Student: The target is a CsbD family protein: MNWDQVKGKWKEYSGKIQSEWGDLTDDEVAEVNGDRRALEGKIQSKYGKSKEEAEREVDDFLSRH

The starting antibody Fv, numbered sequentially along its heavy chain (HC) and light chain (LC), is: VH: QVQLVESGGGVVRPGRSLRLSCAASGFTLSSYNMNWVRQAPGKGLEWVAYIFRSKDWDYYRDSVKGRFTISRDDSKNTLYLQMNSLRTEDTAVYYCARGGKPESGVIEHNRIMDVWGLGTTVTVSS VL: DIVMTQSPLSLSVTPGEPASISCRSSQSVLSRNGINYLDWYLQKPGHSPQLLIYLASNRFSGVPDRFSGSGSGTEYTLKISRVEAEDVGVYYCMQTRRMPRTFGQGTKLEIK

Predicted structure:
């Protein structure tokens, strides 16, 4: 799938997002609110990842769903 | 005193609808994530649905998606579960449960259910 | 979905003796940041569930210190050092690492 599909159905995908990045709190998932850059920022800060690494993790997530 | 009280259970035939209510007292419902958990007769606990405190986002187990809707009315301090197209396998005691806060010695990264209601019984039979 | 398997499914314990309940998950519930998303609940006869232990080993407020939790990854244990009559009921582990959040099937504790 692509990010436009995730963004358009954020309520449906938020649980999958939290399952993938399990250290995100419920409030952090809510703050993302379908914004890919916000998600990447949370991955960077929560897991100590570079921008490029966070982008790759999101790309990998999209390829598996 | 913190309390949750469910109501709206009953006996219905398959394909019918019920709306469960969960009245909260002693705390502001909209400050907490909320859950519905069910327990079929003689069986274990099953997590059913979840609603985020700050936004009207929800999550459902697959077997109830499209049939059940979790919601809340903040002016009445009440949580709801609208159950449509009921099936015999939905027969259970339904509990509402309050999500924990990072207060009073609870670690912030928890997903506990720290306050539970008394339960309301739903029986779906033909 | 992560399947949570408890053992034993039931046990009878002499008052004052220890008890131990295992919970195994079909996938790790240990997160990348080292958090074990595994909680324990007790449902006493005729009552709603109540929280005992959260994040594998943290005792919830008001829970007696004879209850303790341990484990990591896929294997978790709840221990009661000296069982009392008020401890009878059904014990559930629950994972919150992945959606949907799932319970074990329960372990019934009885007094001999």
């Amino acid at each position: 799938m692509n990010w436009d599909q995730v963004k358009g159905k954020w309520k449906e995908y938020s649980g999958k997002i939290q399952s993938e990045w399990g250290d995100l709190t419920d409030d952090e998932v809510a703050e993302v609110n379908g914004d890919r850059r916000a998600l990447e920022g949370k991955i960077q800060s929560k897991y100590g990842k570079s921008k490029e690494e966070a982008e790759r993790e999101v790309d990998d997530f999209l390829s598996r769903h | 005193q913190v309390q949750l009280v469910e109501s709206g259970g009953g006996v219905v035939r398959p394909g019918r609808s019920l709306r469960l209510s969960c009245a909260a007292s002693g705390f502001t419902l909209s400050s907490y994530n909320m859950n519905w958990v069910r327990q079929a007769p003689g069986k274990g606990l099953e997590w059913v649905a979840y609603i985020f405190r700050s936004k009207d986002w929800d999550y459902y187990r697959d077997s109830v998606k499209g049939r059940f809707t979790i919601s809340r009315d903040d002016s009445k301090n009440t949580l709801y579960l609208q159950m449509n197209s009921l099936r015999t396998e939905d027969t259970a005691v339904y509990y509402c449960a309050r999500g924990g806060k990072p207060e009073s010695g609870v670690i912030e990264h928890n997903r506990i259910m720290d306050v539970w209601g008394l339960g309301t019984t739903v029986t779906v039979s033909s | 979905d992560i399947v949570m398997t408890q053992s034993p499914l039931s046990l009878s314990v002499t008052p004052g003796e220890p008890a131990s309940i295992s919970c195994r998950s079909s996938q790790s519930v240990l997160s990348r940041n080292g958090i074990n998303y595994l909680d324990w609940y007790l449902q006493k006869p005729g009552h709603s569930p109540q929280l005992l232990i959260y994040l594998a080993s943290n005792r919830f407020s008001g829970v007696p210190d004879r209850f303790s939790g341990s484990g990591s990854g896929t294997e978790y244990t709840l221990k009661i050092s000296r069982v009392e009559a008020e401890d009878v009921g059904v014990y559930y582990c629950m994972q919150t690492r992945r959606m949907p959040r799932t319970f074990g099937q329960g372990t019934k504790l009885e007094i001999k």

All structures here are computed models, and all binding outcomes are predictions rather than measurements.

If HC Ser54 to Arg goes into the binder, is the complex more or less stable?

Tutor: Less stable, by prediction. The serine has no lasting contact, and the arginine only grazes target Ala30 and Glu31, which does little to explain the loss. The starting design remains the parent.

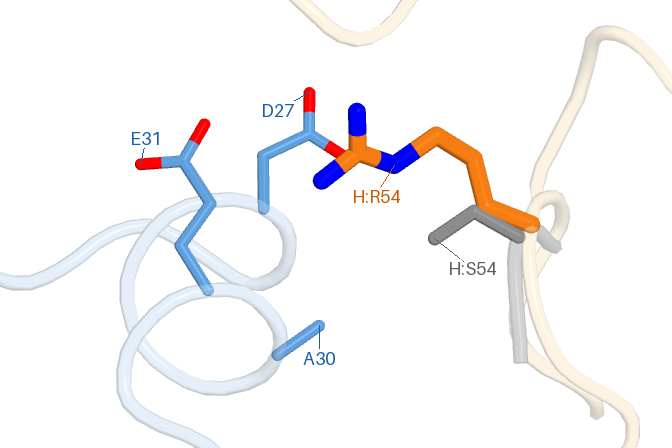
HC Ser54 to Arg is shown with the old side chain gray, the new one orange, and target Asp27, Ala30 and Glu31 blue. Dashes in these pictures mark polar contacts in a single prediction; the discussion ignores those that don't recur across predictions.

Student: Should LC Ser31 to Phe go into affinity maturation?

Tutor: No; it is predicted to undermine binding severely. This CDR-L1 serine hydrogen-bonds to target Asp23. Phenylalanine lacks the hydroxyl and may be too bulky, though the design yields no reliable pose to inspect.

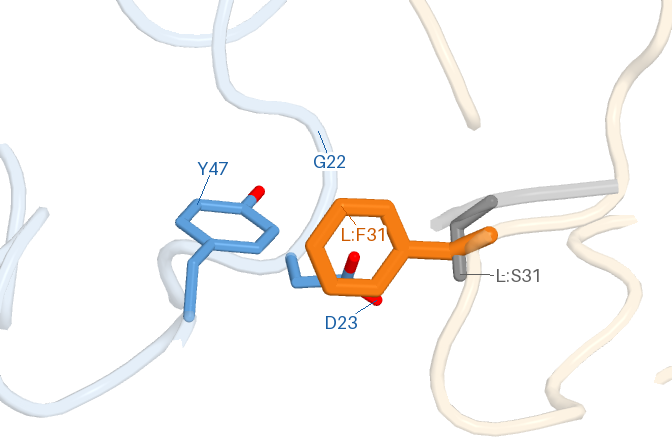
LC Ser31 to Phe is overlaid on the parent's pose near target Gly22, Asp23 and Tyr47.

Student: Where does a design with HC Phe52 to Gly, HC Lys55 to Trp and LC Met99 to Ser stand against the parent?

Tutor: Behind it in predicted binding. The tryptophan gains contact with target Ala30, but glycine gives up packing on target Asp26, and serine only skims target Gly15 and Ser19, which methionine engages. The losses probably outweigh the gain, though no single change can be blamed.

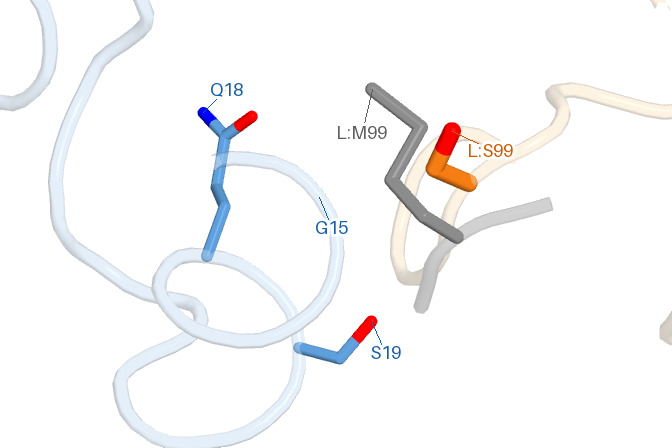
LC Met99 to Ser is shown with target Gly15, Gln18 and Ser19.

Student: Does LC Ser31 to His make the complex more or less stable?

Tutor: Much less stable in the prediction, with no dependable pose. Histidine can hydrogen-bond, yet fares like phenylalanine, suggesting that the spot beside target Asp23 needs a small side chain.

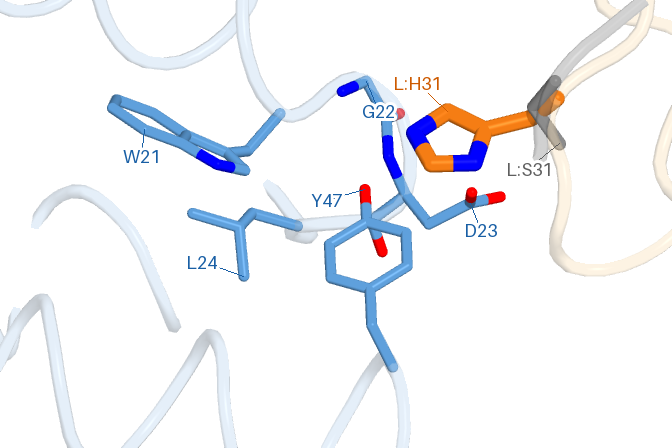
LC Ser31 to His is overlaid on the parent's pose near target Trp21, Asp23 and Tyr47.

Student: Does HC His109 to Glu belong in the maturation round?

Tutor: No; predicted binding falls sharply. This CDR-H3 histidine rests against target Thr25 and hydrogen-bonds to target Lys46. Glutamate might seem a good partner for lysine, but nearby target Asp23 could repel it. Without a trustworthy pose, that remains a guess.

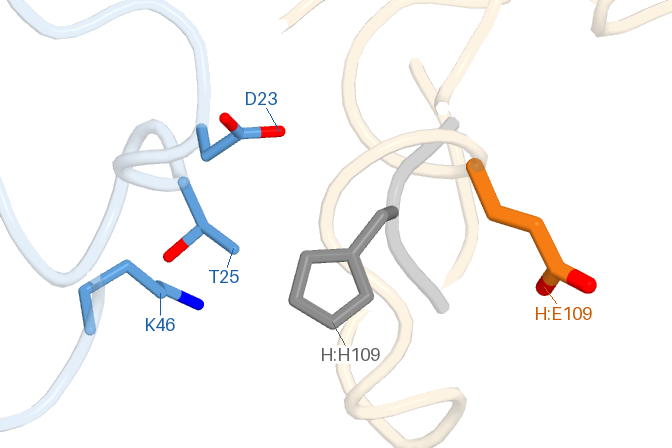
HC His109 to Glu is overlaid on the parent's pose near target Asp23, Thr25 and Lys46.

Student: Where does LC Met99 to Arg stand?

Tutor: Ahead in predicted binding, so it becomes the parent. This CDR-L3 position still touches target Gly15, but trades a backbone hydrogen bond to target Ser19 for bonds to Ser14 and Gln18. Arginine's long reach and branched polar tip seem to suit that helix. Elsewhere, HC Asp58 gains a salt bridge to target Lys11, while HC Asn33 and HC Tyr59 lose contacts.

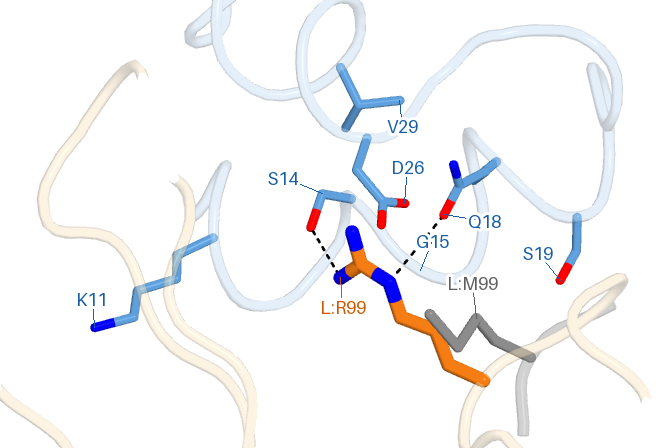
LC Met99 to Arg is shown with target Ser14, Gly15, Gln18 and Ser19.

Student: With HC Arg53 to Lys, LC Arg97 to Phe and LC Arg99 to Met, is the complex more or less stable?

Tutor: Far less stable, as modelled. Lysine preserves the salt bridge to target Asp27. Phenylalanine exchanges a hydrogen bond to the target's Ser19 backbone for packing on Gly22, and methionine forfeits the bonds to target Ser14 and Gln18. Undoing the previous gain probably contributes.

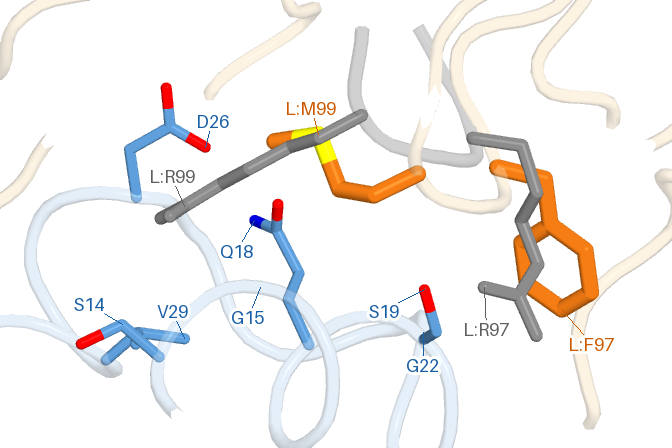
LC Arg99 to Met and LC Arg97 to Phe are shown with target Ser14, Gln18, Ser19 and Gly22.

Student: Should HC Asn110 to Asp go forward?

Tutor: Yes; it is predicted to boost binding and joins the parent. The asparagine hydrogen-bonds to target Asp27, whereas aspartate nestles against target Thr25 and Asp26 and bonds to the backbone of Asp26 and Asp27. Backbone NH groups at the start of a helix welcome a carboxylate, which may outweigh repulsion from those acidic side chains.

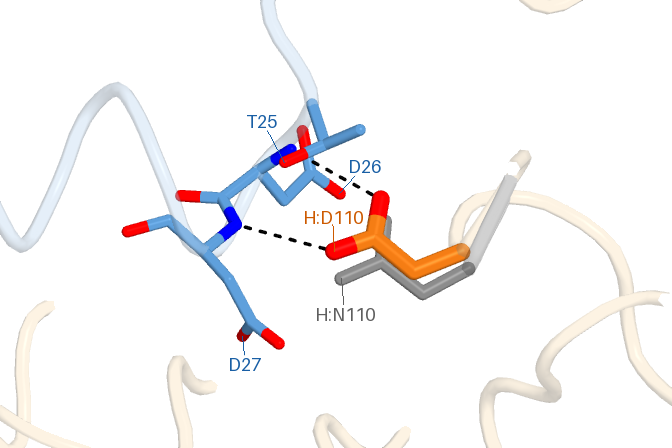
HC Asn110 to Asp is shown with target Thr25, Asp26 and Asp27.

Student: How does HC Asp110 to Lys compare with the parent?

Tutor: It falls behind in predicted binding and is dropped. Despite its complementary charge, lysine finds no steady partner, and the backbone bonds disappear. Local geometry seems to matter more here than net charge.

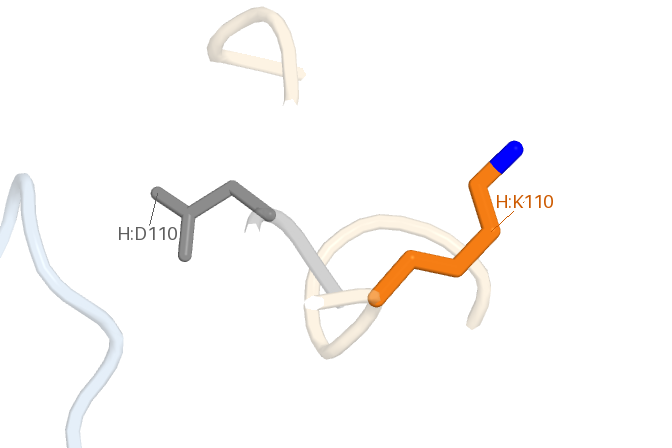
HC Asp110 to Lys is shown with the parent overlaid on the new pose.

Student: What happens to stability with HC Ser54 to Arg, HC Asp58 to Glu and HC Tyr59 to Trp?

Tutor: The modelled complex is more stable, and this becomes the parent. In CDR-H2, arginine now lies against target Asp27 and Ala30, where serine only brushes Ala30. Glutamate keeps the salt bridge to target Lys11, and neither ring at HC 59 makes steady contact. The arginine alone is unfavorable in the starting design, so context may matter, and the credit cannot be divided.

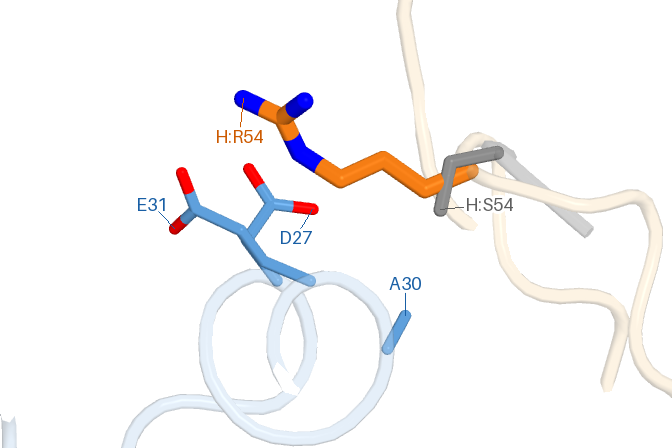
HC Ser54 to Arg is shown with target Asp27, Ala30 and Glu31.

Student: Should the round include HC Tyr50 to Thr, HC Glu58 to Asp and LC Tyr37 to Leu?

Tutor: No; together they are expected to weaken binding greatly. Threonine loses the tyrosine's hydrogen bond and packing with target Asp26. Leucine still touches target Gly22 but drops hydrogen bonds to its backbone and to Asp23. Aspartate retains the bridge to target Lys11, so the tyrosine replacements are likelier causes.

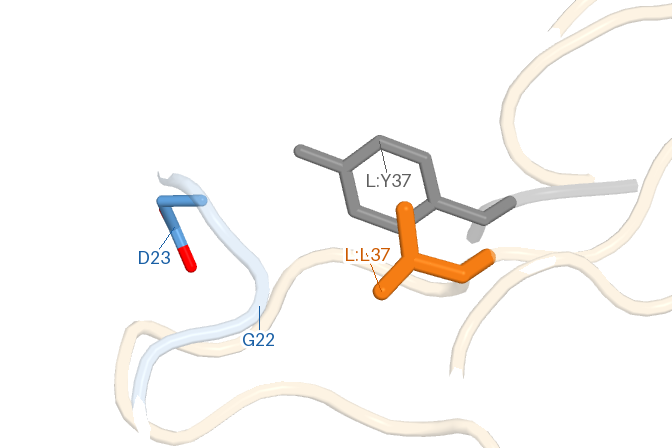
LC Tyr37 to Leu is shown with target Gly22 and Asp23.

Student: Where does LC Arg99 to Lys stand relative to the parent?

Tutor: Far behind, by prediction. Lysine keeps the bond to target Gln18 and even adds a salt bridge to Asp26, but loses target Ser14 and Gly15. Positive charge apparently cannot replace arginine's shape and hydrogen bonding.

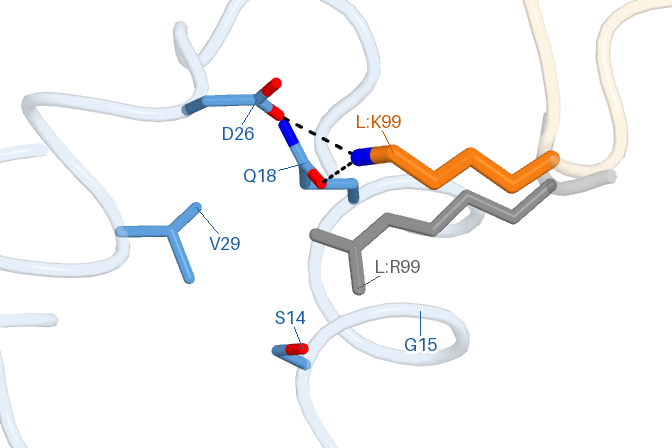
LC Arg99 to Lys is shown with target Ser14, Gly15, Gln18 and Asp26.

Student: Would HC Tyr50 to His, HC Phe52 to Leu and LC Arg97 to Tyr raise or lower stability?

Tutor: They lower predicted stability steeply. Histidine scarcely reaches target Asp26, although leucine maintains packing there. The new tyrosine meets target Gly22 in place of the bond to the Ser19 backbone, and LC Arg99 slips off target Ser14 and Gly15. Any of these losses could contribute.

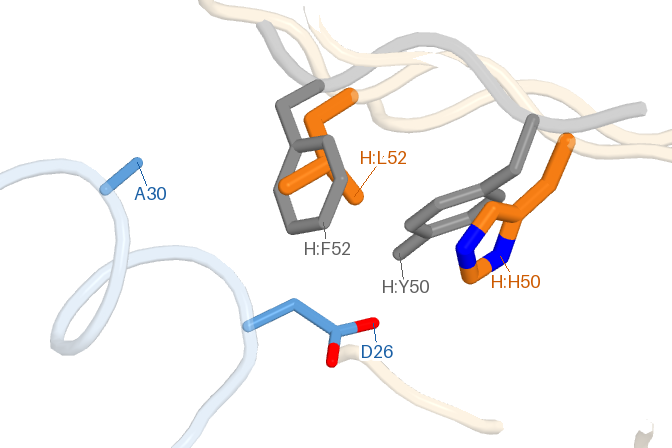
HC Phe52 to Leu and HC Tyr50 to His are shown with target Asp26 and Ala30.

Student: Should HC Trp57 to Phe, HC Glu108 to Val and LC Tyr37 to Phe go forward?

Tutor: Yes; computed binding improves, making this the parent. The smaller ring at HC 57 keeps target Trp10, Lys11 and Ala30, leaves target Val29 and Asn33, and picks up target Ser14. HC Phe52 also reaches target Ala30. Neither residue at HC 108 holds a contact, and LC Phe37 loses the tyrosine's hydrogen bonds, hardly meeting target Gly22. A better CDR-H2 fit is plausible, but no change is tested alone.

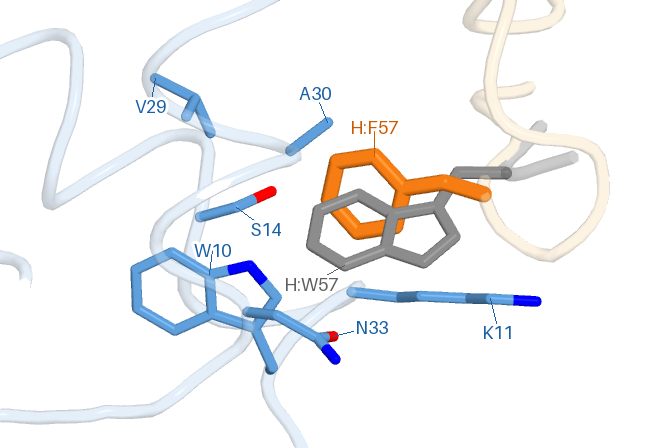
HC Trp57 to Phe is shown with target Trp10, Lys11, Ser14 and Ala30.

Student: Where does HC Phe52 to Pro place the design?

Tutor: Far behind the parent in predicted binding. The ring covers target Asp26 and Ala30, whereas proline merely grazes Ala30. Proline may also distort the loop, since neighboring HC Arg53 loses its packing against target Asp27.

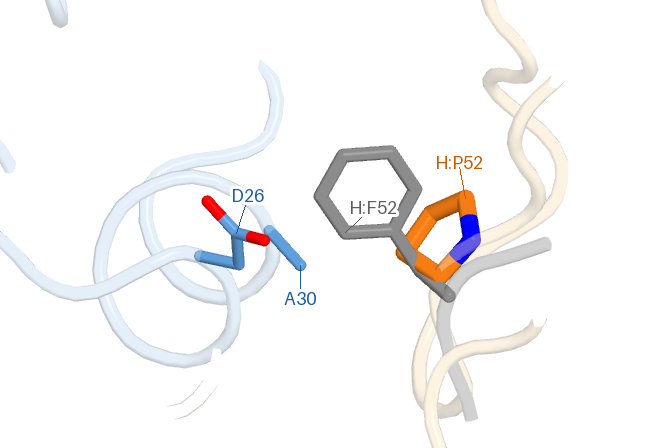
HC Phe52 to Pro is shown with target Asp26 and Ala30.

Student: Is the complex more or less stable with HC Asp56 to Trp, LC Arg32 to Val and LC Arg101 to Ala?

Tutor: It is predicted to be much less stable. In the parent, the HC Asp56 backbone bonds to target Lys11, LC Arg32 lies on target Tyr47 and pairs with Glu57, and LC Arg101 pairs with target Asp26. Removing those salt bridges may be costly, but the new pose is too uncertain to tell.

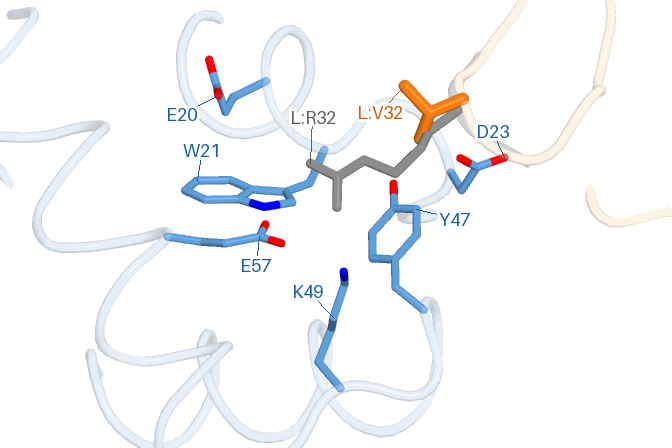
LC Arg32 to Val is overlaid on the parent's pose near target Asp23, Tyr47, Lys49 and Glu57.

Student: Do HC Asp110 to Asn, LC Arg97 to Leu and LC Arg99 to Met belong in the round?

Tutor: No; predicted binding suffers badly. Asparagine loses the backbone bonds to target Asp26 and Asp27, leucine swaps the target Ser19 bond for contact with Gly22, and methionine releases target Ser14 and Gln18. Two favorable changes are reversed together, so leucine's share is unclear.

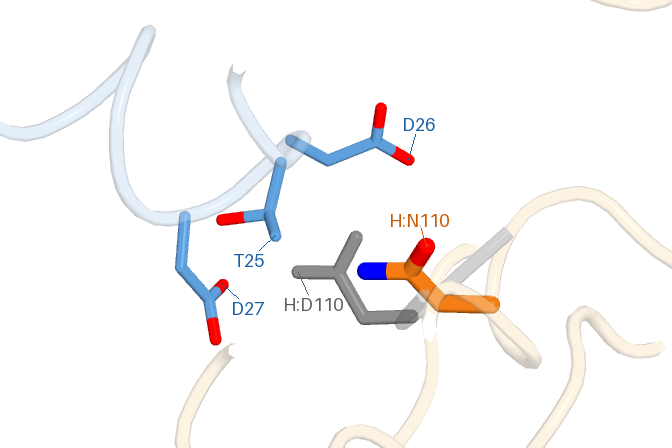
HC Asp110 to Asn is shown with target Thr25, Asp26 and Asp27.

Student: Which design is best overall?

Tutor: The current parent, with far better predicted binding than the start. It carries HC Ser54 to Arg, Trp57 to Phe, Asp58 to Glu, Tyr59 to Trp, Glu108 to Val and Asn110 to Asp, plus LC Tyr37 to Phe and Met99 to Arg.

Its sequence is: VH: QVQLVESGGGVVRPGRSLRLSCAASGFTLSSYNMNWVRQAPGKGLEWVAYIFRRKDFEWYRDSVKGRFTISRDDSKNTLYLQMNSLRTEDTAVYYCARGGKPESGVIVHDRIMDVWGLGTTVTVSS VL: DIVMTQSPLSLSVTPGEPASISCRSSQSVLSRNGINFLDWYLQKPGHSPQLLIYLASNRFSGVPDRFSGSGSGTEYTLKISRVEAEDVGVYYCMQTRRRPRTFGQGTKLEIK

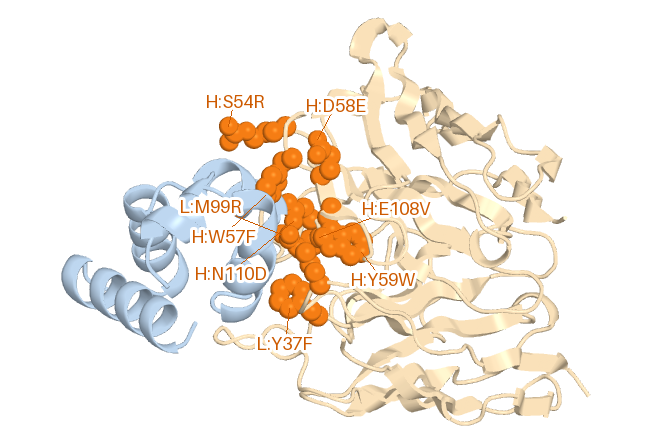
The final complex shows the target in pale blue, the binder in pale orange and the changed side chains as orange spheres.

Student: What does this target want from a binder?

Tutor: The predictions favor arginine at LC 99, bonding to target Ser14 and Gln18, and aspartate at HC 110, bonding to the backbone of target Asp26 and Asp27. Each helps as a single change. Around those target acids, they favor aromatic HC Tyr50 and HC Phe52, with salt bridges from HC Arg53 and LC Arg101, though only HC Phe52 is tested alone.

The target loop around Asp23 suits a small hydrogen-bonding side chain at LC 31, supported by LC Arg32, LC Asn33 and HC Arg111. The best model also keeps an aromatic at HC 57 and an acid at HC 58 against target Lys11, and LC Arg97 and Arg98 on the target's Ser19 backbone.

The predictions disfavor rings at LC 31, proline at HC 52, glutamate at HC 109, and lysine at LC 99 or HC 110. Hydrophobic or aromatic replacements at LC 97 are also suspect, though seen only in combination. Overall, they favor fitting shape and hydrogen bonds over simply matching charge.